Researcher: What surface does the binder cover on this Flavobacteriaceae ribonuclease P protein component?

Modeller: A lysine-rich face where helix, loops and strands meet around a hydrophobic patch. All structures and outcomes here are computed, and none is measured.

Researcher: The target is: MSVILSSNNKLKSAKTIDLLFSKGKYLKVPGFSLVYLKQQKKNPCGLCVGFSVGKKNQALAVNRNKTKRLMRESFRLCSGAVLNSKKTYYNLMFLCLESNPPSFSVVSDKIKSLLLSFAEAIKND

The starting design, a helical minibinder, is: QEEREERRRELREEFEKLLEQAGSESNGRVNGDAVFKFFEENGVDDDEKEELIDYYAEYAMERAAELAEAQSQ

Predicted complex (target, then binder):
Amino acid sequence: MSVILSSNNKLKSAKTIDLLFSKGKYLKVPGFSLVYLKQQKKNPCGLCVGFSVGKKNQALAVNRNKTKRLMRESFRLCSGAVLNSKKTYYNLMFLCLESNPPSFSVVSDKIKSLLLSFAEAIKND
Amino acid sequence: QEEREERRRELREEFEKLLEQAGSESNGRVNGDAVFKFFEENGVDDDEKEELIDYYAEYAMERAAELAEAQSQ
């Protein structure tokens, strides 16, 4: 597993997050989404990733934090296998739309599905 | 240390208040420029920024959903 969620691969700028939600493209599976946008200025580390759960989906902060942790671990475990060939200059945000924290198995399947769709979506461009 | 933990708690509380405050004329929403200014004014370090950016992402997701709902139909 070559991809690691270090500080270099995290979304670090509120302005970047603003652009992502205003101009990004969406990939969707039931209960989850991935919004992505090509980087205007290439980050030397390539991929920058964030994870979010809306307050209207999960009102309790403890639940949102648990769900974000599950998504983060799922991404860390599967991203190397899915994105292992080329450095990718994109900003990503994974979104959970479920009303309760899903099981790790469910989160892992959804994150992997979204990553596969993302890899296919950027393959020709 | 207790002082560092209290500072992080205080920063989080002030940041959440910033995000929840109703603004002036427009829609009263906080943007990335306001967040950058908050970080500068409070001397927020890199570890503290990572935590606060997570909260900003939740805020931005909520705002984007509200805008999309207003545009959908």
């Amino acid at each position: 597993m070559s991809v690691i969620l270090s500080s270099n691969n995290k979304l670090k700028s509120a302005k970047t997050i603003d652009l992502l939600f205003s101009k990004g493209k969406y990939l969707k599976v039931p209960g989850f989404s991935l919004v992505y946008l090509k980087q205007q200025k290439k980050n030397p580390c390539g991929l920058c990733v964030g994870f979010s759960v809306g307050k209207k989906n999960q009102a309790l902060a403890v639940n949102r934090n648990k769900t974000k942790r599950l998504m983060r671990e799922s991404f860390r475990l599967c991203s190397g296998a899915v994105l292992n060939s080329k450095k990718t200059y994109y900003n990503l945000m994974f979104l959970c739309l479920e009303s309760n924290p899903p099981s790790f198995s469910v989160v892992s399947d959804k994150i992997k599905s979204l990553l596969l769709s993302f890899a296919e979506a950027i393959k020709n461009d | 240390q207790e002082e560092r933990e209290e500072r992080r708690r205080e920063l989080r509380e002030e940041f959440e208040k910033l995000l929840e405050q109703a603004g002036s004329e427009s829609n009263g929403r906080v943007n990335g420029d306001a967040v950058f200014k908050f970080f500068e004014e409070n001397g927020v370090d890199d570890d503290e920024k990572e935590e606060l950016i997570d909260y900003y992402a939740e805020y931005a997701m909520e705002r984007a959903a509200e805008l999309a709902e207003a545009q959908s139909q």

The first variant has p.Glu50Asp and p.Met61Phe, both in binder helix 3. Glu50 pairs with target Lys10, and Met61 rests on target Phe21, Ser52, Val53, Gly54 and Leu95. How does it fare?

Modeller: It is predicted to be tolerated, without clear gain, so the starting design stays. Asp50 pairs with target Lys10 and Lys12, while Phe61 trades target Ser52 for Leu97. Both swaps seem to preserve the essential chemistry.

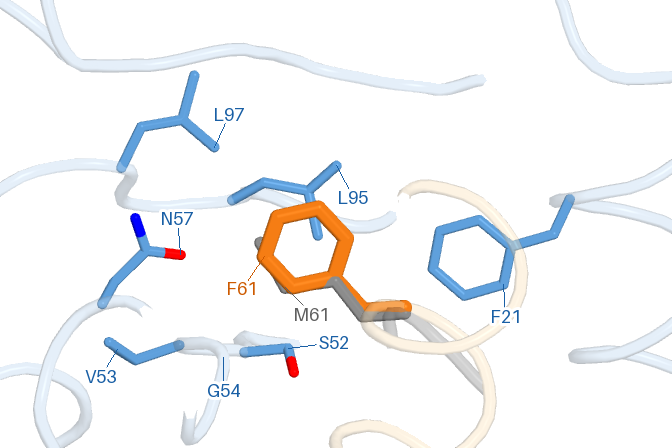
Binder p.Met61Phe near target Phe21, Leu95 and Leu97, with the old side chain gray, the new one orange and target residues blue. Throughout, dashed lines are the polar contacts of just the one model drawn; the text goes by what most predictions agree on, which may be fewer bonds.

Researcher: What about p.Asp33Glu and p.Val35Leu in helix 2, where Asp33 pairs with target Lys15 and Val35 touches target Ala14?

Modeller: They are predicted to impair binding severely. No reliable pose emerges, so crowding by the longer side chains is only a guess.

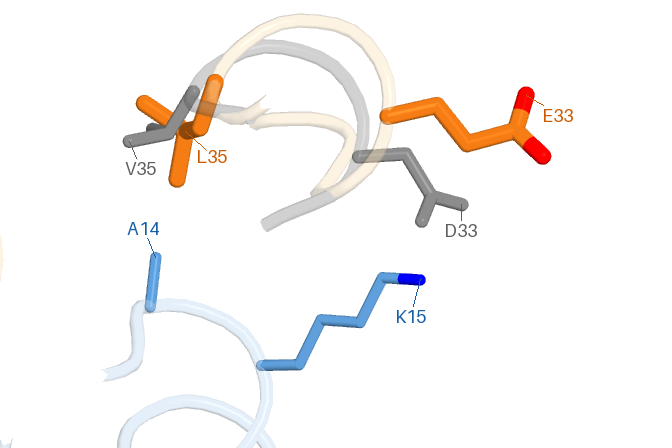
Binder p.Val35Leu and p.Asp33Glu, overlaid on the earlier pose, beside target Ala14 and Lys15.

Researcher: Next come p.Asp54Thr, p.Ala57Val, p.Glu62Asp and p.Glu69Asp in helix 3. Asp54 grazes target Lys68 and Arg72, Ala57 touches target Met93, Glu62 grazes target Lys55, and Glu69 pairs with target Lys56.

Modeller: The calculation strongly disfavors this set. The binder's placement becomes uncertain, and no single swap can be blamed.

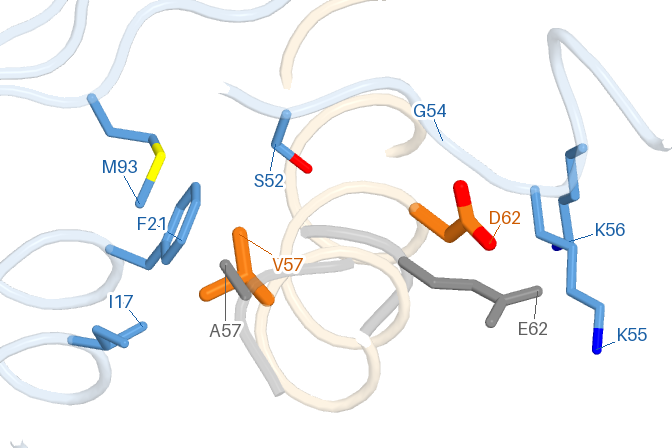
Binder p.Ala57Val and p.Glu62Asp near target Ile17, Met93, Lys55 and Lys56.

Researcher: And p.Phe36Glu in helix 2 with p.Ala65Gln in helix 3? Neither old residue makes lasting contact.

Modeller: This variant is predicted to improve binding and becomes the best design so far. Glu36 forms a salt bridge with target Lys15, and Gln65 brushes target Lys56, Asn57 and Leu97. An added acid plausibly suits this basic surface, though either swap could contribute.

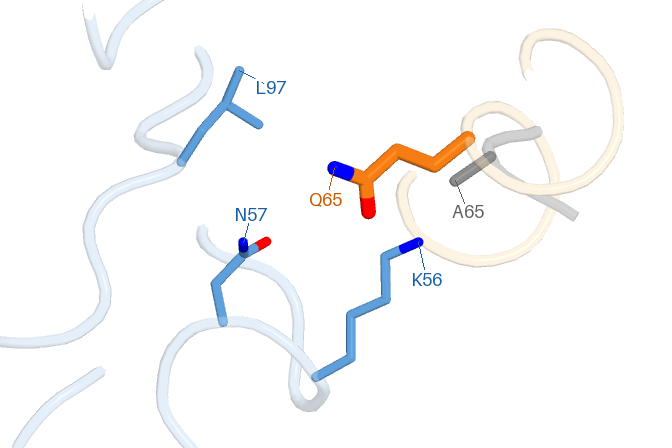
Binder p.Ala65Gln beside target Lys56, Asn57 and Leu97.

Researcher: Building on that, what of p.Tyr56Leu and p.Glu69Asp? Tyr56, in helix 3, covers Ala14, Ile17 and Asp18 of a target helix and hydrogen-bonds to Asp18. Glu69 pairs with target Lys56.

Modeller: The pair is computed to be highly unfavorable. Leu56 keeps target Ala14 and Ile17 but loses Asp18, and Asp69 loses its partner. Binder Arg29 gains contact with target Ser22, but backbone hydrogen bonds from binder Gly32 and Ala57 disappear. Leucine may be too small to replace the ring.

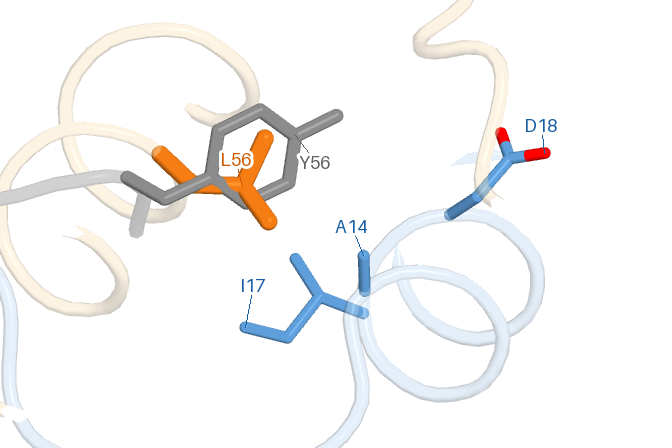
Binder p.Tyr56Leu against target Ala14, Ile17 and Asp18.

Researcher: Suppose p.Asp33Glu accompanies p.Tyr56Arg, changing the partner of target Lys15 and the ring over target Ala14, Ile17 and Asp18.

Modeller: That is predicted to be very damaging, with no dependable pose. Arginine could in principle pair with target Asp18, but its charge may suit the neighboring hydrophobic residues poorly.

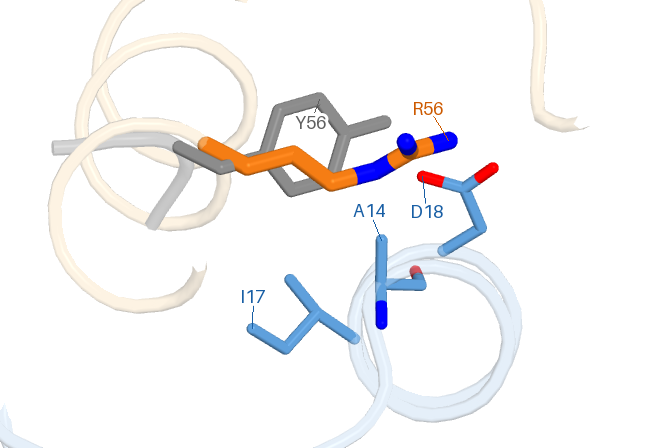
Binder p.Tyr56Arg, overlaid on the earlier pose, beside target Ala14, Ile17 and Asp18.

Researcher: Another variant combines p.Asn31Tyr, p.Glu36Tyr, p.Tyr56Arg and p.Ala57Met. Loop residue Asn31 grazes target Asp18, Glu36 pairs with target Lys15, Tyr56 lies on the target helix, and Ala57's backbone hydrogen-bonds to target Ser52.

Modeller: Together they are predicted to impair binding greatly. The complex has no trustworthy arrangement, so the effects of added bulk and altered charge cannot be separated.

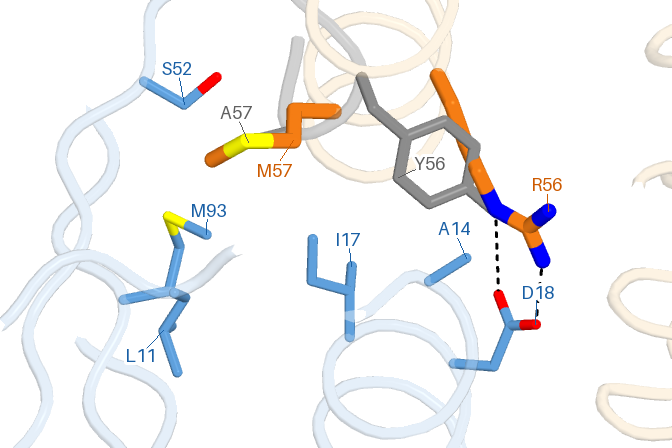
Binder p.Ala57Met and p.Tyr56Arg near target Ile17, Asp18, Ser52 and Met93.

Researcher: How about p.Glu58Lys and p.Ala64Ser in helix 3? Glu58 forms salt bridges with target Arg64 and Lys68, and binder Ala64 touches target Phe21.

Modeller: The calculation disfavors them. Ser64 still touches target Phe21, but Lys58 puts a positive charge near target Arg64, and binder Ala57 loses its backbone hydrogen bond. Replacing attraction with repulsion is the likely cost.

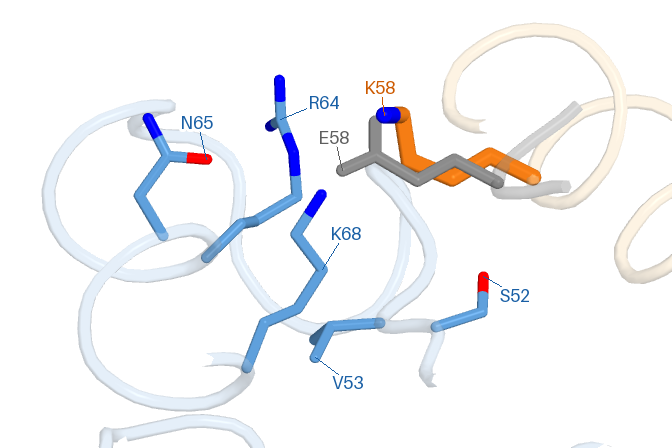
Binder p.Glu58Lys near target Arg64 and Lys68.

Researcher: What happens with p.Asp33Asn and p.Glu62Arg, where the old acids respectively pair with target Lys15 and graze target Lys55?

Modeller: This variant is computed to be unfavorable. Asn33 offers target Lys15 a hydrogen bond in place of the salt bridge, Arg62 finds no lasting partner, and binder Ala57's backbone bond is lost. A less negative binder probably complements these lysines less well.

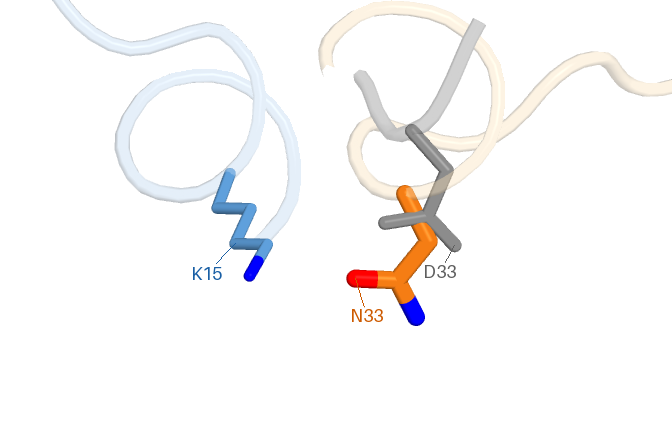
Binder p.Asp33Asn beside target Lys15.

Researcher: Take p.Val35Gln and p.Glu50Gln. Val35 sits against target Ala14, and Glu50 pairs with target Lys10.

Modeller: They are predicted to impair binding. Gln35 only skims target Ala14. Gln50 still touches target Lys10 and hydrogen-bonds to the Leu11 backbone, but the salt bridge is gone, as is binder Gly32's bond to target Asp18. New contacts around target Gly54 and Lys55 apparently do not compensate.

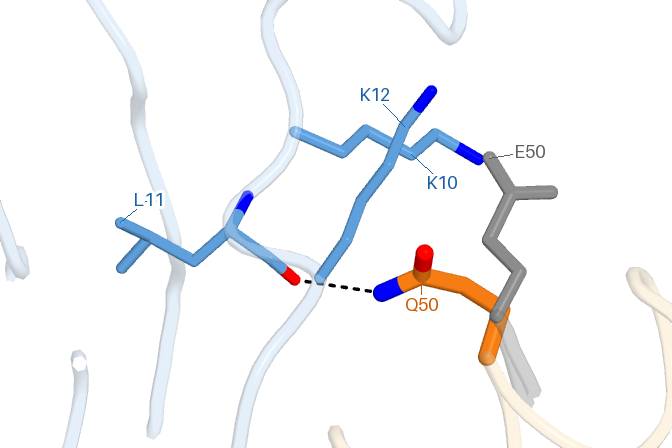
Binder p.Glu50Gln near target Lys10, Leu11 and Lys12.

Researcher: And p.Tyr56His with p.Glu69Gln, replacing the ring over target Ala14, Ile17 and Asp18 and the partner of target Lys56?

Modeller: These are strongly disfavored by the calculation, which cannot place the binder with confidence. Histidine's smaller, more polar ring may cover that helix inadequately, although an acid is removed too.

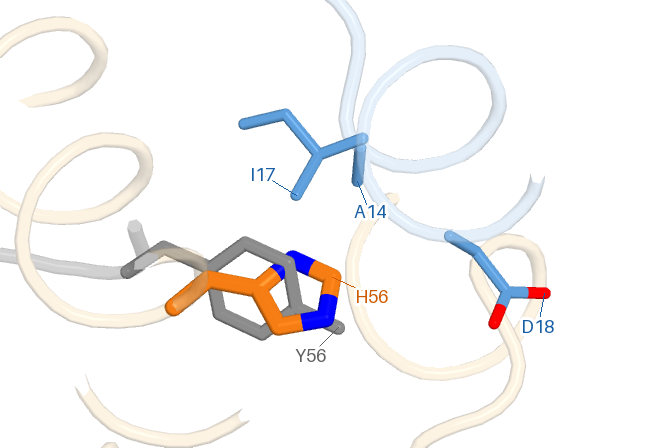
Binder p.Tyr56His beside target Ala14, Ile17 and Asp18.

Researcher: Now p.Glu16Gln and p.Glu62Asp. Glu16, in helix 1, has no consistent partner, and Glu62 grazes target Lys55.

Modeller: The pair is predicted to be advantageous, giving a new best design so far. Gln16 brushes target Lys55. Asp62 nestles against the target loop from Gly54 to Lys56, hydrogen-bonding to the Lys55 and Lys56 backbone. The shorter acid seems well placed for those backbone groups, so it probably was not the trouble in its earlier combination.

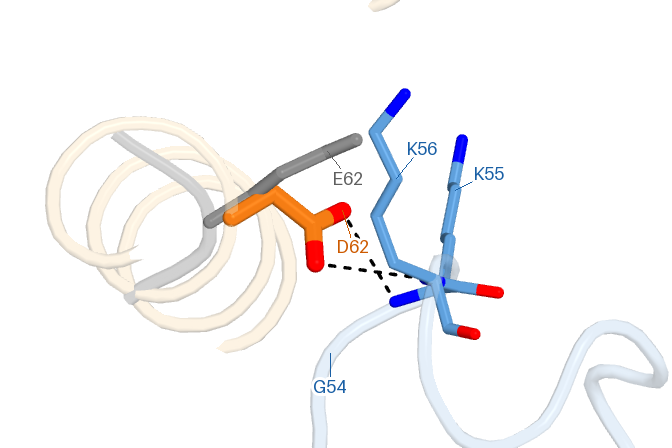
Binder p.Glu62Asp beside target Gly54, Lys55 and Lys56.

Researcher: From there, what of p.Phe15Leu and p.Asn31Ser? Phe15 in helix 1 makes no lasting target contact, and Asn31 grazes target Asp18.

Modeller: The calculation favors this variant, and both swaps carry forward. The new residues add no contacts themselves, but binder loop residue Arg29 gains a salt bridge to target Asp18 and hydrogen bonds to its backbone and to Ser22. Binder Tyr56 loses its hydrogen bond to Asp18. The benefit may be indirect, through a resettled loop.

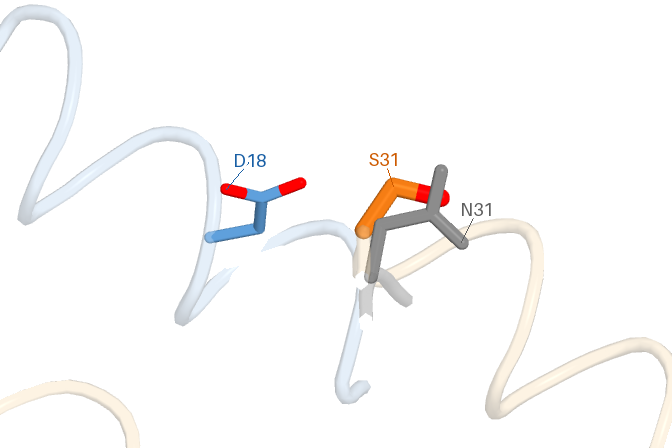
Binder p.Asn31Ser near target Asp18.

Researcher: On this background, how do p.Tyr56Arg and p.Glu69Gln fare? Tyr56 still covers target Ala14, Ile17 and Asp18, and Glu69 pairs with target Lys56.

Modeller: They are predicted to be severely damaging, leaving no credible pose. Since Tyr56 is no longer hydrogen-bonded here, its ring's packing may be what matters, though no variant changes it alone.

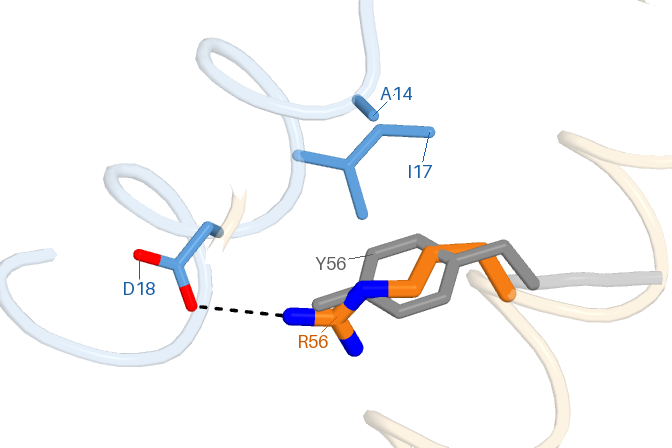
Binder p.Tyr56Arg near target Ala14, Ile17 and Asp18.

Researcher: Consider p.Asp33Glu, p.Glu50Ala, p.Glu58Leu and p.Glu69Pro. Asp33 now only skims target Lys15, while the glutamates pair respectively with target Lys10, with Arg64 and Lys68, and with Lys56.

Modeller: The result is computed to be very unfavorable. Glu33 touches target Lys15, Ala50 meets Lys10 and Lys12, and Leu58 meets Gly54, Lys55 and Arg64, while Pro69 makes no lasting contact. The glutamates' salt bridges vanish, along with binder Arg29's bonds. Nonpolar contact seems a poor substitute for charge pairing, and proline may also disturb the helix.

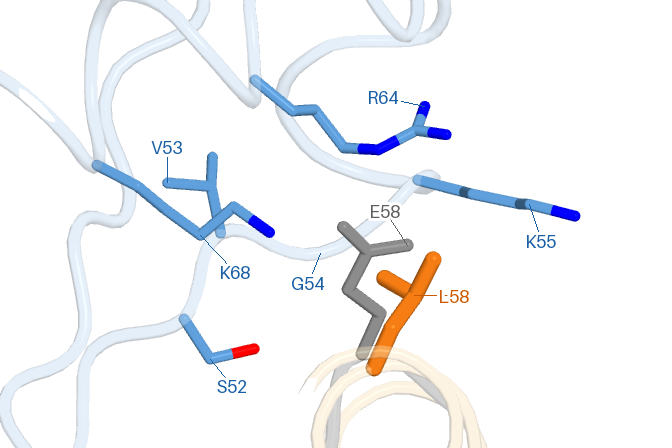
Binder p.Glu58Leu near target Gly54, Lys55, Arg64 and Lys68.

Researcher: What about p.Asn27Lys and p.Glu69Thr? Loop residue Asn27 hydrogen-bonds to target Ser22, and Glu69 pairs with target Lys56.

Modeller: They are predicted to be tolerated, with little change, and are not kept. Neither new residue holds a target contact, so both old interactions look dispensable. That points more firmly to Tyr56 in the variants changing both it and Glu69.

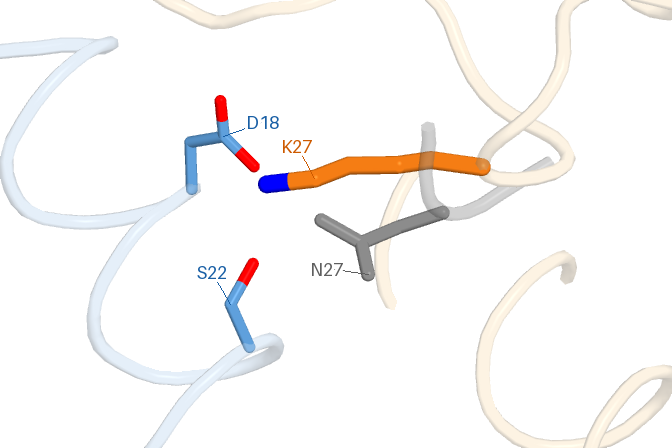
Binder p.Asn27Lys near target Asp18 and Ser22.

Researcher: Then p.Ile53Leu, p.Tyr55Asp, p.Met61Val and p.Ala64Met, all in helix 3. Ile53 touches target Lys12, Ser13 and Ala14, and Tyr55 has no regular partner. Met61 lies on target Phe21, Ser52 to Gly54 and Leu95, and Ala64 touches target Phe21.

Modeller: This combination is predicted to improve binding and becomes the best design so far. Leu53 additionally reaches target Ile17, while Asp55 stays out of contact. Val61 keeps only target Phe21 and Gly54, and Met64 spreads over target Phe21, Tyr26 and Leu95. Shifting bulk along the helix may fit this hydrophobic patch better, but no swap is isolated.

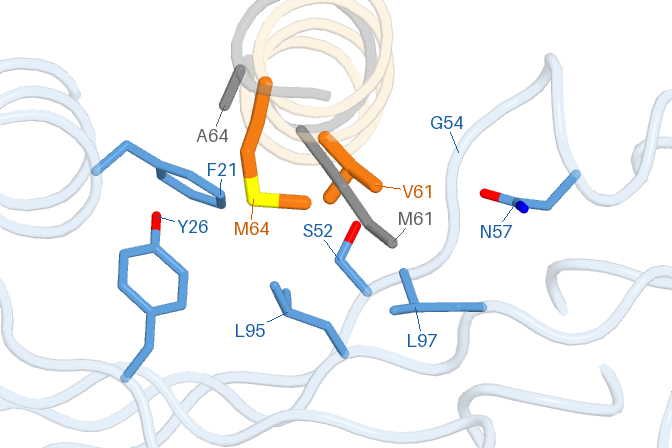
Binder p.Met61Val and p.Ala64Met near target Phe21, Tyr26, Gly54 and Leu95.

Researcher: And p.Val35Ala with p.Ala57Ile, where the old residues touch target Ala14 and Met93 respectively?

Modeller: The calculation heavily disfavors them. Ala35 hardly reaches target Ala14. Ile57 contacts target Ile17, Phe21 and Met93, but binder Leu53 loses target Ser13 and Ile17, and binder Arg29 loses its bond to the Asp18 backbone. Extra bulk at position 57 may wedge the surfaces apart, consistent with the valine and methionine variants.

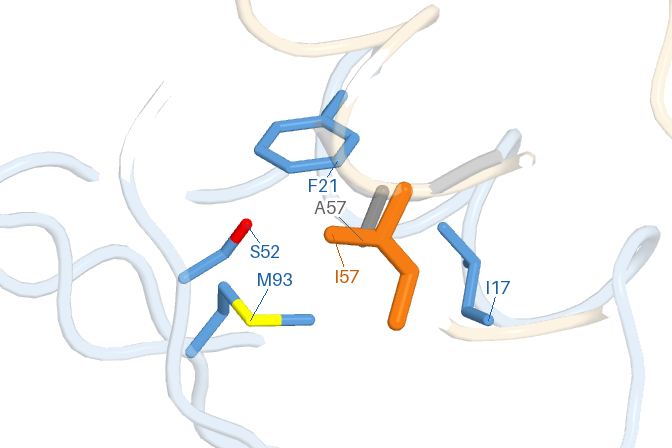
Binder p.Ala57Ile among target Ile17, Phe21, Ser52 and Met93.

Researcher: What of p.Glu13Ala and p.Arg29His? Glu13 in helix 1 has no lasting partner, while Arg29 bonds to target Asp18 and leans on target Phe21.

Modeller: The calculation is essentially neutral, so neither is kept. Ala13 stays out of contact, and His29 hydrogen-bonds to target Asp18, which may be enough there.

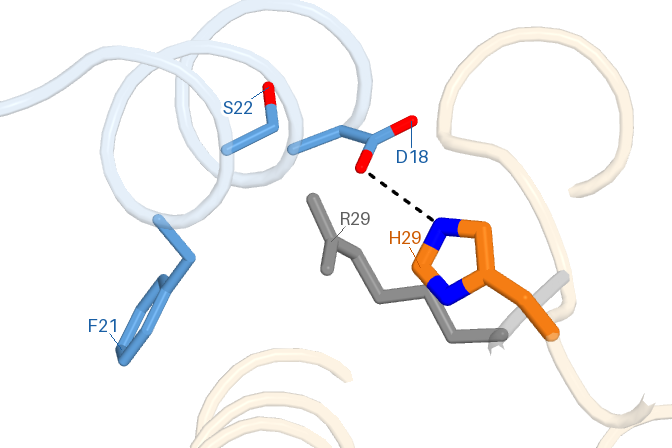
Binder p.Arg29His near target Asp18, Phe21 and Ser22.

Researcher: Which design is best overall?

Modeller: The one carrying p.Phe15Leu, p.Glu16Gln, p.Asn31Ser, p.Phe36Glu, p.Ile53Leu, p.Tyr55Asp, p.Met61Val, p.Glu62Asp, p.Ala64Met and p.Ala65Gln. It is strongly favored over the start, with a confidently predicted interface.

Its sequence is: QEEREERRRELREELQKLLEQAGSESNGRVSGDAVEKFFEENGVDDDEKEELLDDYAEYAVDRMQELAEAQSQ

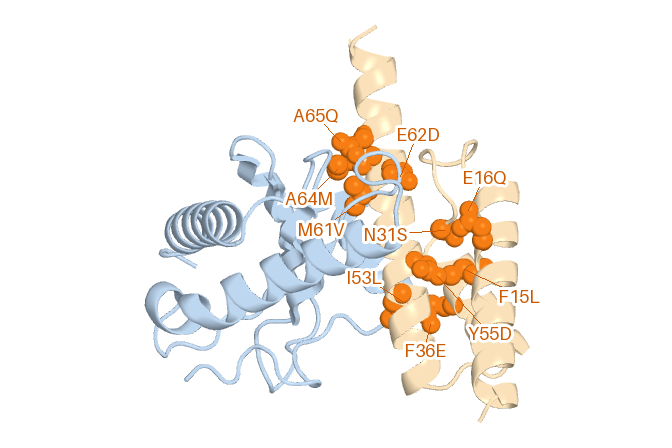
The final complex, with the target pale blue, the binder pale orange and side chains that differ from the start as orange spheres.

Researcher: So what does this target want from a binder?

Modeller: The predictions favor a closely fitted hydrophobic center bordered by acids, though the swaps come in groups, so each position's role is inferred. Binder Val35, Leu53 and Tyr56 cover the target helix around Ala14 and Ile17, a small Ala57 sits against target Met93, and binder Val61 and Met64 share target Phe21.

Around them, the predictions favor an acid at binder position 50 for target Lys10, Glu58 for target Arg64 and Lys68, and Asp62 for the backbone of target Lys55 and Lys56. Binder Asp33 and Glu36 are favored near target Lys15, as is a hydrogen-bonding residue at binder position 29 for target Asp18. Binder positions 27 and 69 look flexible. The changes to avoid, by these predictions, are replacing Tyr56 or Val35, enlarging Ala57, lengthening Asp33, and neutralizing or reversing the acids at positions 33, 50, 58 and 62.